# Reading a Nanobody Interface on Ribosomal Protein uL22

The target is the large ribosomal subunit protein uL22 from the Terrabacteria group, possibly one domain of it. The binder is a nanobody, a single antibody domain that meets its target mainly through three loops: CDR1, CDR2 and CDR3. The structures and the binding outcomes here are all computed, not measured in a laboratory.

Target, uL22: MEVKAIIKGVRISPIKLRLTADMIRGKSVSEAKNIVNNYNSKPARIIKKALDSVVANAVNNNKLDENKLYVKEVRIDMGQVLKRRVPGSRGSIDKNDHRTSHVVIVVDEK
Binder, starting design: QVQLVESGGGLVQAGGSLRLSCAASGSVSDINAMGWYRQAPGKQRELVAAISNRGYILYADSVKGRFTLSRDNAKNTVYLQMNSLKPEDTAVYYCNVVIYRAYWGQGTQVTVSS

This is the structural model for those sequences.
């Protein structure tokens, strides 16, 4: 049984989250927790929050055994770009824009 | 039980190049990421470049196009080719290897003079 969590609108670019997403994709929940708990970075703290949310949903709401869960998917979607309105600004993303992300994490039974 | 051997730092003129190397040994099965961070005086440590176990490479915006990260999986070694160096690149560079937790090298000084 798959269980999904989405954390929307996190204030970090998708590029910065994808490294941590790769580190936990396909891992058991136990291994994934060890990685994000011991890799002290803002992307890891954000991914940890998503992981904790999906595991709590799987265990508490769907009665799944945490020891049988693995991270099936981690997807980082581009969220809203928080643009500054200045003269001469183009419609493209530039270095002054504040990129946001959506974190989608899926766990499943092994 | 994880040992990191860093090399390649030093003093170089602006516009020059350096190549950093970091070899990981010991209990190094299942490396999840390898890369480099740096810390300049008075600044926080920042990511320079890292590669995931799936081949995704992340560069800091400030080094993109100038630095190239590569990996030799057979040797568990990561290389950072640093071209077009600027005085702003002056920092202690730390190798980082992630397995079940992060491991850090002792750091190597890179100094770029004008």
């Amino acid at each position: 049984m798959e269980v999904k969590a989405i954390i929307k609108g996190v204030r970090i670019s998708p590029i910065k989250l994808r490294l941590t997403a790769d580190m936990i994709r396909g891992k058991s929940v136990s291994e994934a927790k060890n990685i994000v708990n011991n890799y002290n970075s803002k992307p890891a703290r954000i991914i940890k929050k998503a992981l904790d949310s999906v595991v709590a949903n799987a265990v508490n709401n769907n009665k799944l055994d945490e020891n049988k869960l693995y991270v099936k998917e981690v997807r980082i979607d581009m969220g809203q770009v928080l643009k500054r309105r200045v003269p001469g600004s183009r419609g493209s993303i530039d270095k002054n824009d504040h990129r946001t992300s959506h974190v989608v994490i899926v766990v499943d039974e092994k | 039980q994880v040992q990191l051997v860093e090399s390649g730092g030093g003093l170089v003129q602006a516009g020059g190049s350096l190549r950093l190397s970091c070899a990981a040994s010991g209990s190094v099965s299942d490396i999840n990421a390898m890369g480099w961070y740096r810390q300049a005086p008075g600044k926080q440590r920042e990511l320079v470049a890292a590669i995931s176990n799936r081949g995704y490479i992340l560069y800091a915006d400030s080094v993109k196009g100038r630095f190239t990260l590569s990996r030799d999986n057979a040797k568990n070694t990561v290389y950072l080719q640093m071209n077009s160096l600027k005085p702003e690149d002056t920092a202690v560079y730390y190798c980082n290897v992630v397995i079940y937790r992060a491991y850090w090298g002792q750091g190597t000084q890179v100094t770029v003079s004008s």

Residues are numbered sequentially along each chain as shown.

The site on the target is mostly helical. Ile15, Leu19, Met23 and Ile35 give it a greasy surface, and charged residues surround them: Lys16, Arg18, Arg25 and Lys27 are positive, Asp22 and Glu31 negative. Asn38, Tyr39 and Asn40 add a polar, partly aromatic edge.

In the starting model, the binder's CDR1 places Asn32 and Ala33 against target Met23, and Asn32 also hydrogen-bonds to Lys27. In CDR2, Ala50 meets Leu19, Ser52 hydrogen-bonds to Asp22, Arg54 lies between Asp22 and Arg25, and Tyr56 covers Arg18 and Leu19. Val98 in CDR3 touches Met23 and Tyr39, and framework Tyr37 hydrogen-bonds to Tyr39.

Each step below changes one or two binder residues in the best design so far, called the baseline. A step predicted to do better becomes the new baseline; otherwise its swaps are dropped.

Step 1. The swap is arginine 101 to serine, in CDR3. The arginine only grazes target Asn38 and has no acidic partner there. The modelled interface improves, so serine 101 joins the baseline. The serine makes the same light contact with Asn38, while neighboring Tyr100 now hydrogen-bonds to Glu31 and lies against Ile35. A plausible reading is that a long, unpaired charge gives up little when it is trimmed.

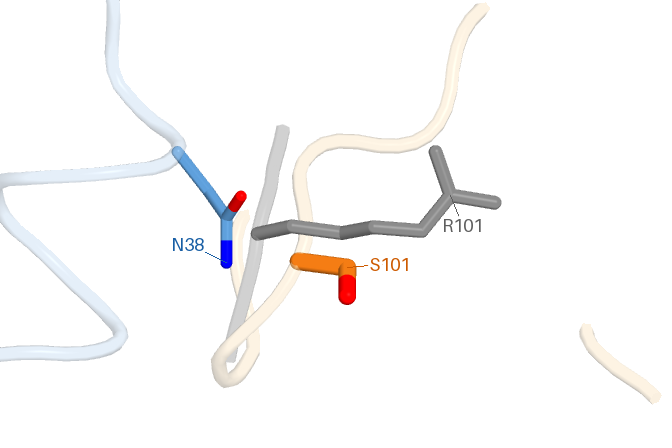
Arginine 101 to serine near target Asn38, with the old side chain in gray, the new one in orange and the target in blue. In every panel, a dashed line is a polar contact in that particular model; the discussion ignores those that don't recur across predictions.

Step 2. Two CDR3 swaps come together: asparagine 96 to phenylalanine, and serine 101 back to arginine. In the baseline, Asn96 lightly touches target Tyr39 and Ser101 lightly touches Asn38. Computed binding goes down sharply, and the baseline stands. Phe96 now lies against Met23, but Arg101 finds no lasting contact, and Tyr100 loses its hydrogen bond to Glu31. Arg54 and Tyr56 also lose contacts. The pair cannot be split into separate effects.

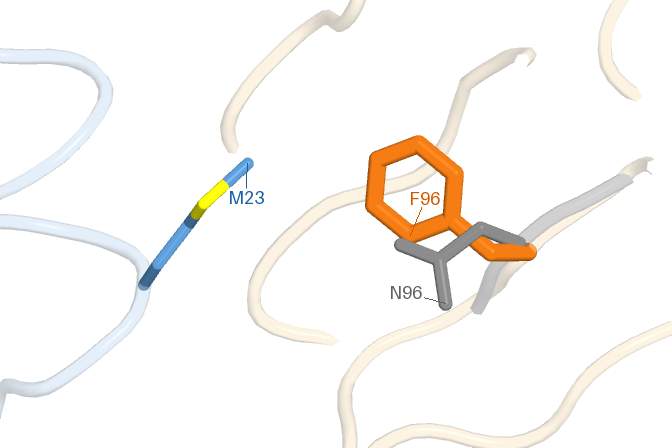
Asparagine 96 to phenylalanine near target Met23, with the old binder laid onto the new pose.

Step 3. Here asparagine 96 changes to leucine, alone. The asparagine is a small polar residue at the edge of target Tyr39. The leucine is predicted to be strongly damaging, and the baseline is unchanged. The model no longer settles on a trustworthy arrangement, so no new contacts can be read. Since this swap stands alone, the loss belongs to position 96, perhaps because leucine cannot offer the polar group that asparagine does.

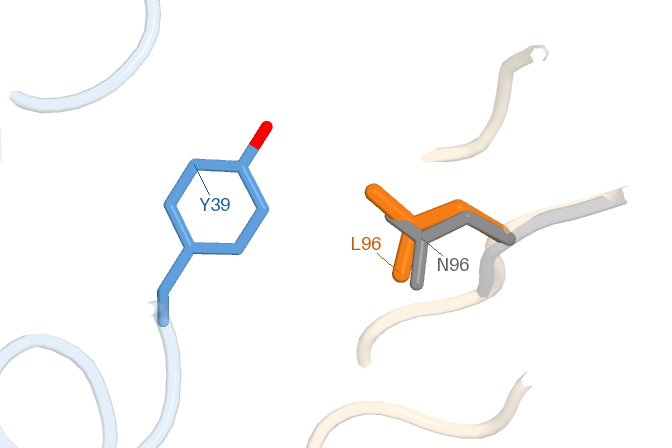
Asparagine 96 to leucine near target Tyr39, with the variant laid onto the earlier design's pose.

Step 4. Two CDR2 swaps are made: asparagine 53 to glycine, and tyrosine 56 to phenylalanine. Asn53 brushes Asp22, Met23 and Lys27. Tyr56 lies over Ile15, Arg18 and Leu19 and hydrogen-bonds to the backbone of Ile15. The double variant underperforms the baseline in silico by a wide margin and is set aside. Phe56 still covers Arg18 and Leu19 but, without a hydroxyl, cannot make the hydrogen bond. Gly53 has no lasting contact, and its share of the loss is unknown.

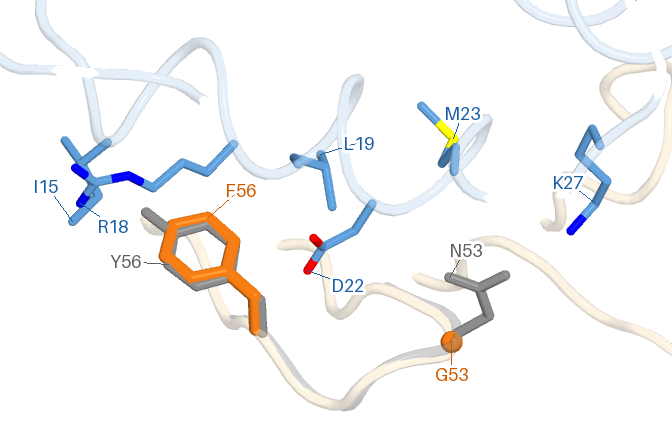
Tyrosine 56 to phenylalanine and asparagine 53 to glycine, near target Ile15, Arg18, Leu19, Asp22, Met23 and Lys27.

Step 5. The swaps are arginine 54 to leucine and leucine 58 to isoleucine, both in CDR2. Arg54 sits against Asp22 and Arg25, with a hydrogen bond to the backbone of Arg25; Leu58 rests on Ile15 and Lys16. Together they are predicted to impair binding severely, so neither is kept. The complex cannot be placed reliably. Leu54 has no charge to offer Asp22, which may contribute, but the change at 58 is not separated from it.

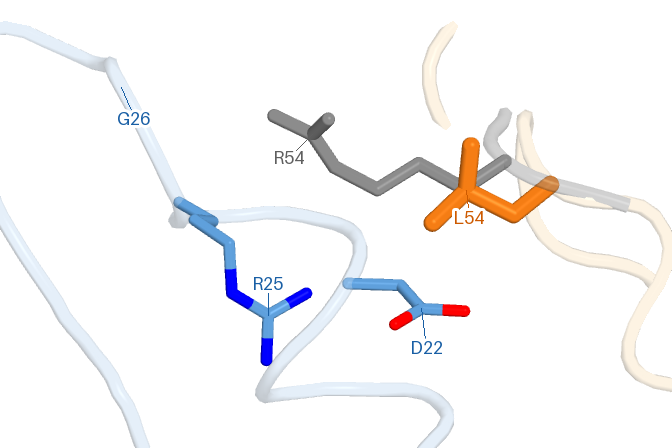
Arginine 54 to leucine near target Asp22, Arg25 and Gly26.

Step 6. Leucine 58 changes to lysine, alone. The leucine is a greasy contact for Ile15 and for the chain of Lys16. Computed binding falls a long way, and leucine 58 stays. No dependable pose emerges. The likely problem is charge: the swap puts a second lysine beside target Lys16, where like charges repel.

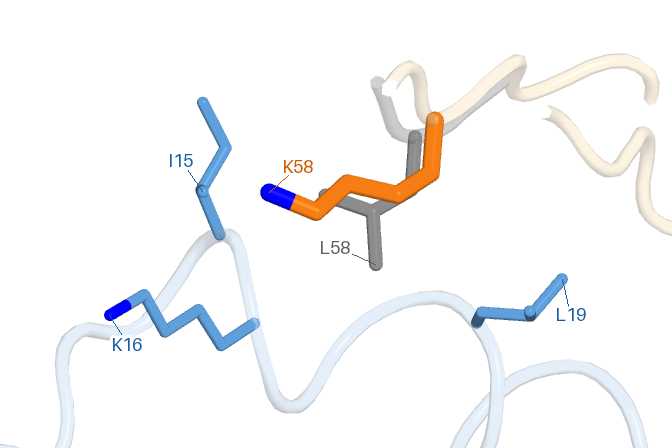
Leucine 58 to lysine near target Ile15, Lys16 and Leu19.

Step 7. This step pairs asparagine 53 to valine with leucine 58 to phenylalanine. As before, Asn53 has only light contacts with Asp22, Met23 and Lys27, and Leu58 rests on Ile15 and Lys16. The modelled interface deteriorates badly, and both swaps are dropped. With no reliable pose, the contacts do not explain the result. Both new side chains are greasy, yet the prediction does not say which one does the harm.

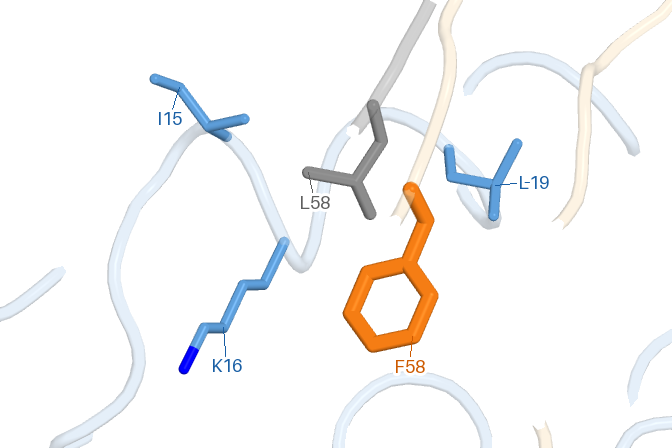
Leucine 58 to phenylalanine near target Ile15, Lys16 and Leu19.

Step 8. Leucine 58 changes to aspartate and serine 101 to glycine. The first residue touches Ile15 and Lys16, the second only skims Asn38. The pair is predicted to be heavily damaging, and the baseline carries on unchanged. An acid near Lys16 might look like a good charge match, but the model gives no trustworthy pose in which to see one. The cause stays open.

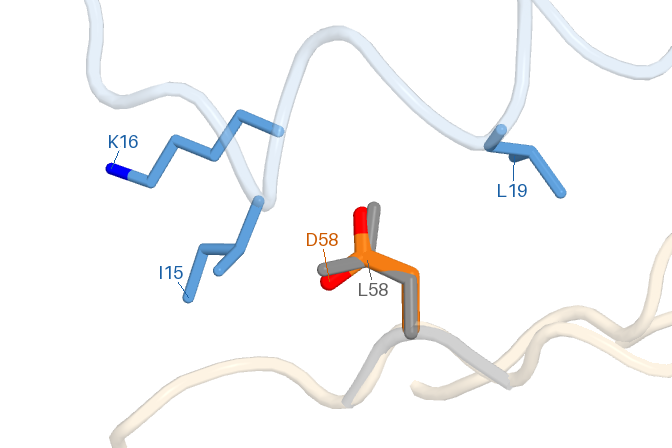
Leucine 58 to aspartate near target Ile15, Lys16 and Leu19, with the variant laid onto the earlier design's pose.

Step 9. The swaps are asparagine 32 to arginine in CDR1 and valine 98 to threonine in CDR3. Asn32 lies on Met23 and hydrogen-bonds to Lys27; Val98 covers Met23 and Tyr39. This variant falls far behind the baseline in silico and is not adopted. Its placement on the target is unreliable. Arginine would bring a positive charge close to Lys27, a likely burden, though threonine's part cannot be separated.

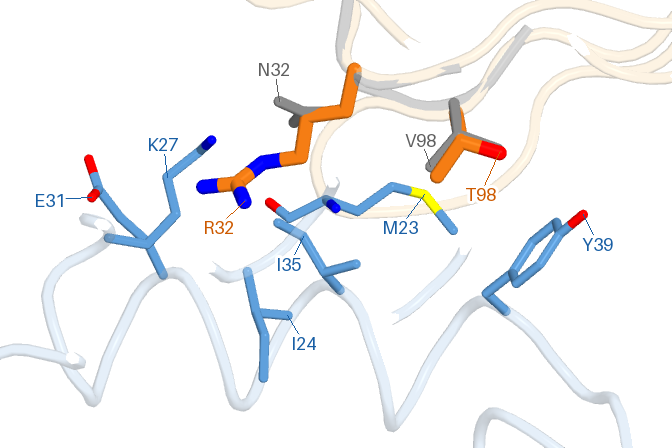
Asparagine 32 to arginine and valine 98 to threonine, near target Met23, Lys27, Ile35 and Tyr39, with the variant laid onto the earlier design's pose.

Step 10. Alanine 33 changes to tyrosine and arginine 54 to glutamate. Ala33 is a small contact on Met23, while Arg54 pairs its positive charge with Asp22 and also reaches Arg25. Binding is predicted to suffer greatly, and both original residues remain. No firm pose results. Glutamate would set a negative charge near Asp22, a probable source of repulsion, but the much larger residue at 33 may matter as well.

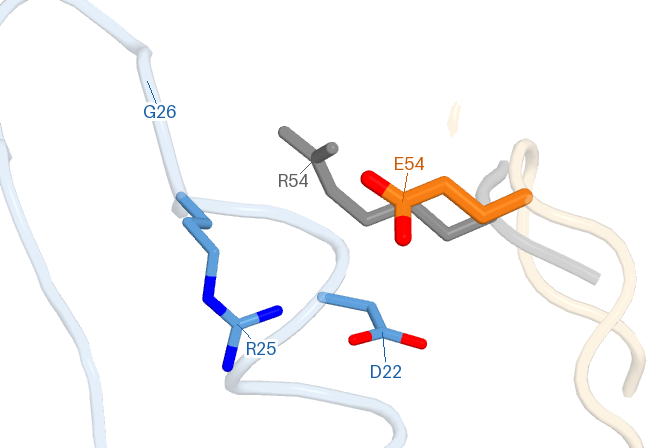
Arginine 54 to glutamate near target Asp22, Arg25 and Gly26, with the variant laid onto the earlier design's pose.

Step 11. Asparagine 32 changes to aspartate and asparagine 53 to phenylalanine. Asn32 has its contact with Met23 and its hydrogen bond to Lys27, and Asn53 grazes Asp22, Met23 and Lys27. Computed binding drops steeply, so the baseline holds. Again the model finds no dependable arrangement. Aspartate could in principle attract Lys27, but it would also bring a negative charge near Asp22. The two swaps cannot be told apart.

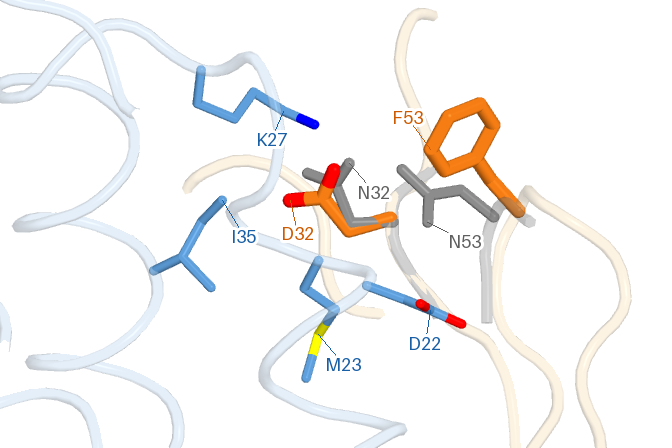
Asparagine 32 to aspartate and asparagine 53 to phenylalanine, near target Asp22, Met23, Lys27 and Ile35, with the variant laid onto the earlier design's pose.

Step 12. A single swap takes serine 52 to proline, in CDR2. The serine lies on Asp22 and hydrogen-bonds to it. The proline is predicted to be very damaging, and serine 52 is retained. The pose is lost, so no replacement contacts can be described. Proline's side chain has no hydroxyl and cannot hydrogen-bond to Asp22, which is the simplest likely reason.

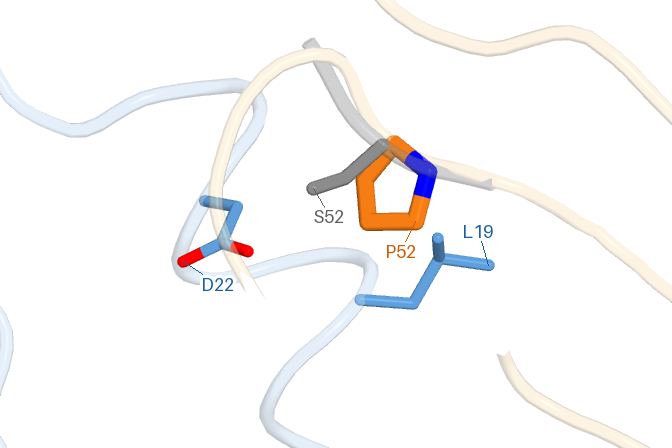
Serine 52 to proline near target Leu19 and Asp22, with the variant laid onto the earlier design's pose.

Step 13. Asparagine 96 changes to serine, alone. The asparagine's light contact is with Tyr39. The serine underperforms the baseline in silico, plainly but less drastically than leucine did, and is not kept. Ser96 makes no lasting contact with the target. It is polar but shorter than asparagine, so it probably cannot reach Tyr39.

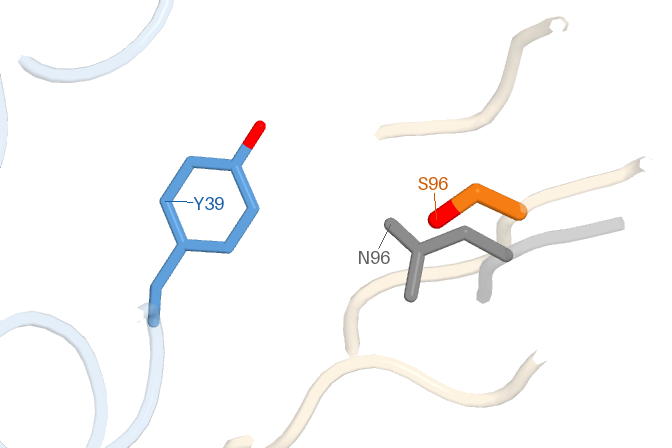
Asparagine 96 to serine near target Tyr39.

Step 14. Alanine 50 in CDR2 changes to tyrosine, and isoleucine 99 in CDR3 to tryptophan. Ala50 sits directly on Leu19; Ile99 just touches Ile35. The modelled interface deteriorates severely, and both swaps are discarded. The binder has no trustworthy placement. Both new residues are far bulkier than the old ones, so crowding is a fair guess, but neither is tested alone.

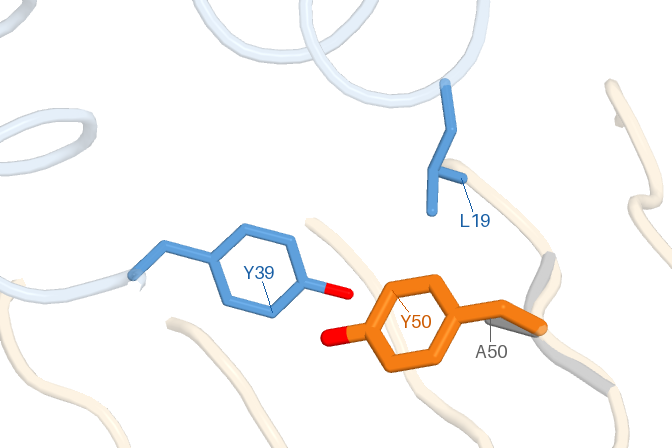
Alanine 50 to tyrosine near target Leu19 and Tyr39, with the variant laid onto the earlier design's pose.

Step 15. Two CDR1 swaps arrive together: aspartate 30 to asparagine, and alanine 33 to valine. Asp30 has no lasting contact with the target, and Ala33 rests on Met23. The pair is predicted to be advantageous, and both residues enter the baseline. Val33 now touches Leu19, Asp22 and Met23, and Asn30 skims Lys27. Asn32 gains hydrogen bonds to the backbone of Asp22 and Met23, while Tyr37, Arg54 and Tyr56 each lose one. Valine's larger greasy surface probably helps, though the credit is shared.

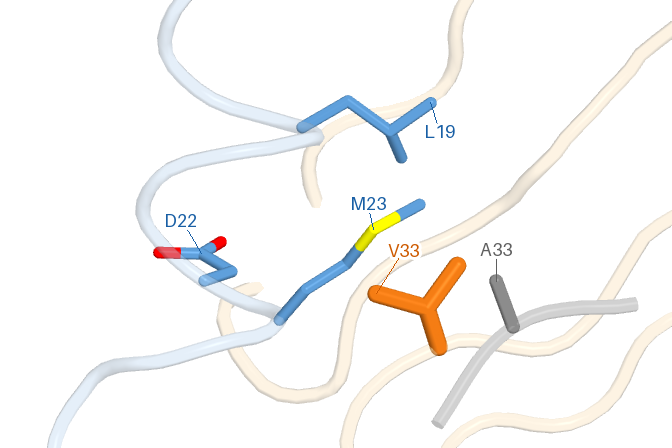
Alanine 33 to valine near target Leu19, Asp22 and Met23.

Step 16. Asparagine 32 changes to arginine, now alone and in the new baseline. The asparagine hydrogen-bonds to Lys27 and to the backbone of Asp22 and Met23. Predicted binding worsens dramatically, and asparagine 32 stays. Arg32 does form a salt bridge with Asp22, but the binder sits differently on the target and the new charge lies close to Arg25. One attractive pair evidently does not make up for the rest, and repulsion from Arg25 may be part of the cost.

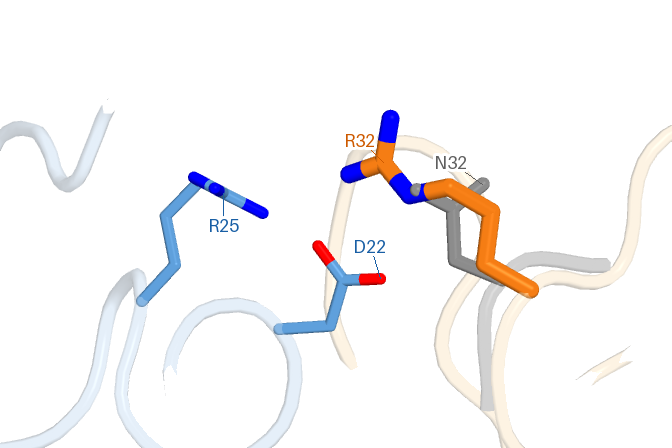
Asparagine 32 to arginine near target Asp22 and Arg25, with the old binder laid onto the new pose.

Step 17. Leucine 58 changes to glycine and tyrosine 100 to arginine. In this baseline Leu58 rests on Lys16 and Leu19, and Tyr100 only skims Glu31 and Ile35. The variant outperforms the baseline in silico, and both swaps are carried forward. Arg100 forms a salt bridge with Glu31, a natural match of opposite charges. Gly58 keeps only slight contact with Ile15 and Leu19, and Asn32 and Val33 each lose a contact. The salt bridge is the likelier gain, but the two swaps are never separated.

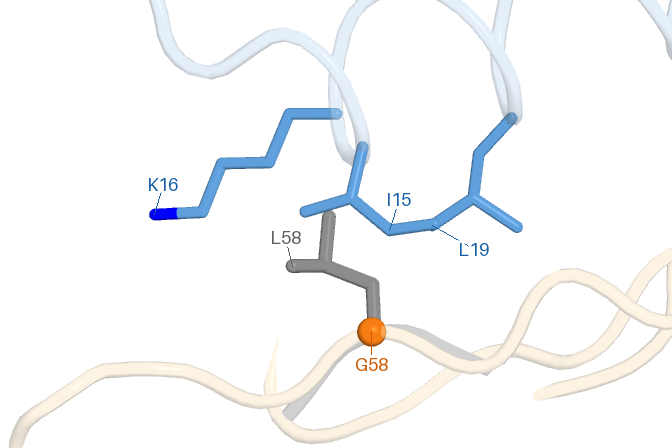
Leucine 58 to glycine near target Ile15, Lys16 and Leu19.

Step 18. Arginine 54 changes to aspartate, alone. The arginine lies against Asp22 and Arg25. The swap is predicted to be highly damaging, and arginine 54 remains. Asp54 has no lasting contact, and the binder takes up a different pose. Reversing the charge beside Asp22 replaces attraction with likely repulsion.

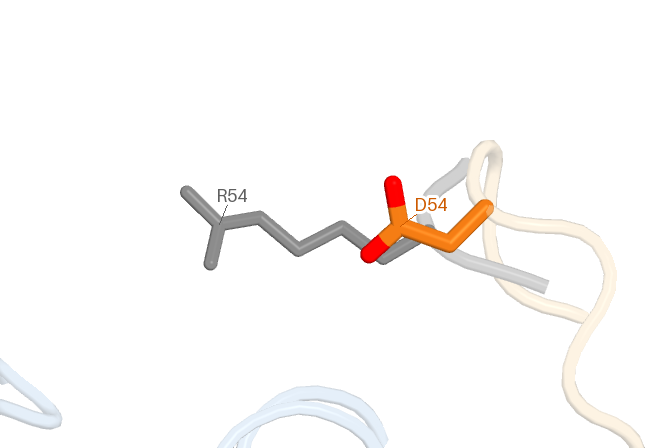
Arginine 54 to aspartate, with the old binder laid onto the new pose; no target residue is close enough to be drawn.

Step 19. Tyrosine 56 changes to methionine and asparagine 96 to glutamine. Tyr56 covers Ile15 and Arg18; Asn96 now both touches Tyr39 and hydrogen-bonds to it. Computed binding goes down, clearly though not drastically, and neither swap is kept. The pose shifts. Met56 lies on Arg18 and Leu19, while Gln96 merely skims Tyr39. Some contacts appear elsewhere and others vanish, so the loss cannot be pinned on one swap.

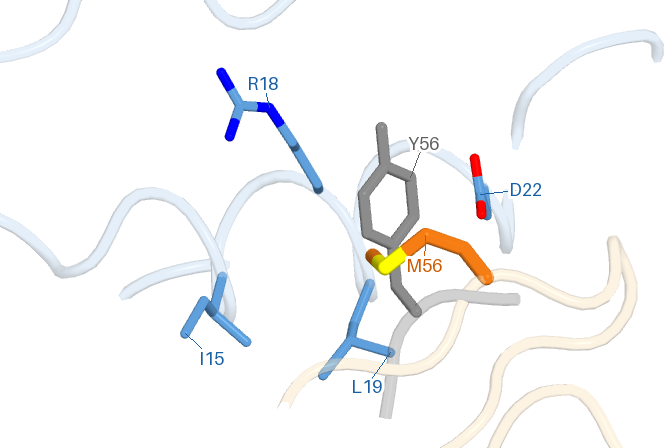
Tyrosine 56 to methionine near target Ile15, Arg18, Leu19 and Asp22.

The best design overall is therefore the one from step 17. It differs from the start by five swaps: aspartate 30 to asparagine, alanine 33 to valine, leucine 58 to glycine, tyrosine 100 to arginine and arginine 101 to serine. It is predicted to bind far better than the starting design, with a confidently modelled interface.

Binder, final design: QVQLVESGGGLVQAGGSLRLSCAASGSVSNINVMGWYRQAPGKQRELVAAISNRGYIGYADSVKGRFTLSRDNAKNTVYLQMNSLKPEDTAVYYCNVVIRSAYWGQGTQVTVSS

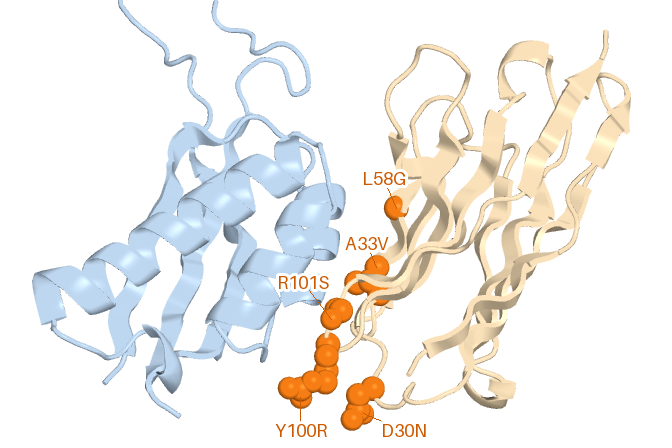
The whole final complex, with the target in pale blue, the binder in pale orange and the side chains that differ from the start as orange spheres.

What does this target want from a binder? The predictions favor a compact, mostly greasy center with well-placed polar and charged contacts around it. At the center, position 33 favors a modest greasy residue such as valine against Met23 and Asp22, and alanine 50 fits closely on Leu19. Large aromatics at these two positions appear only in failing pairs, so the warning against them is reasonable but unproven. Valine 98 adds greasy contact with Met23 and Ile35.

Charge needs matching residue by residue. Arginine 54 suits Asp22: aspartate fails there alone, and leucine and glutamate fail in company. Arginine 100 suits Glu31, though its benefit is seen only alongside glycine 58. Extra positive charge is poorly placed at 58, near Lys16, and at 32, near Lys27 and Arg25.

Small polar residues matter too. Asparagine 32 hydrogen-bonds to Lys27 and the backbone of Asp22, and serine 52 to Asp22; arginine and proline, respectively, are predicted to be costly there on their own. Asparagine 96 seems closely sized for Tyr39, since serine and leucine both do worse alone. Tyrosine 56 is the best residue tried at its position, although its replacements were always paired with another swap.

Position 58 is less settled: glycine appears in a winning pair, lysine fails alone, and the other replacements fail only in pairs. At 101, serine is favored over arginine. The broad advice is to keep the polar contacts, match each charge to its nearest neighbor, and avoid adding bulk where the fit is already close.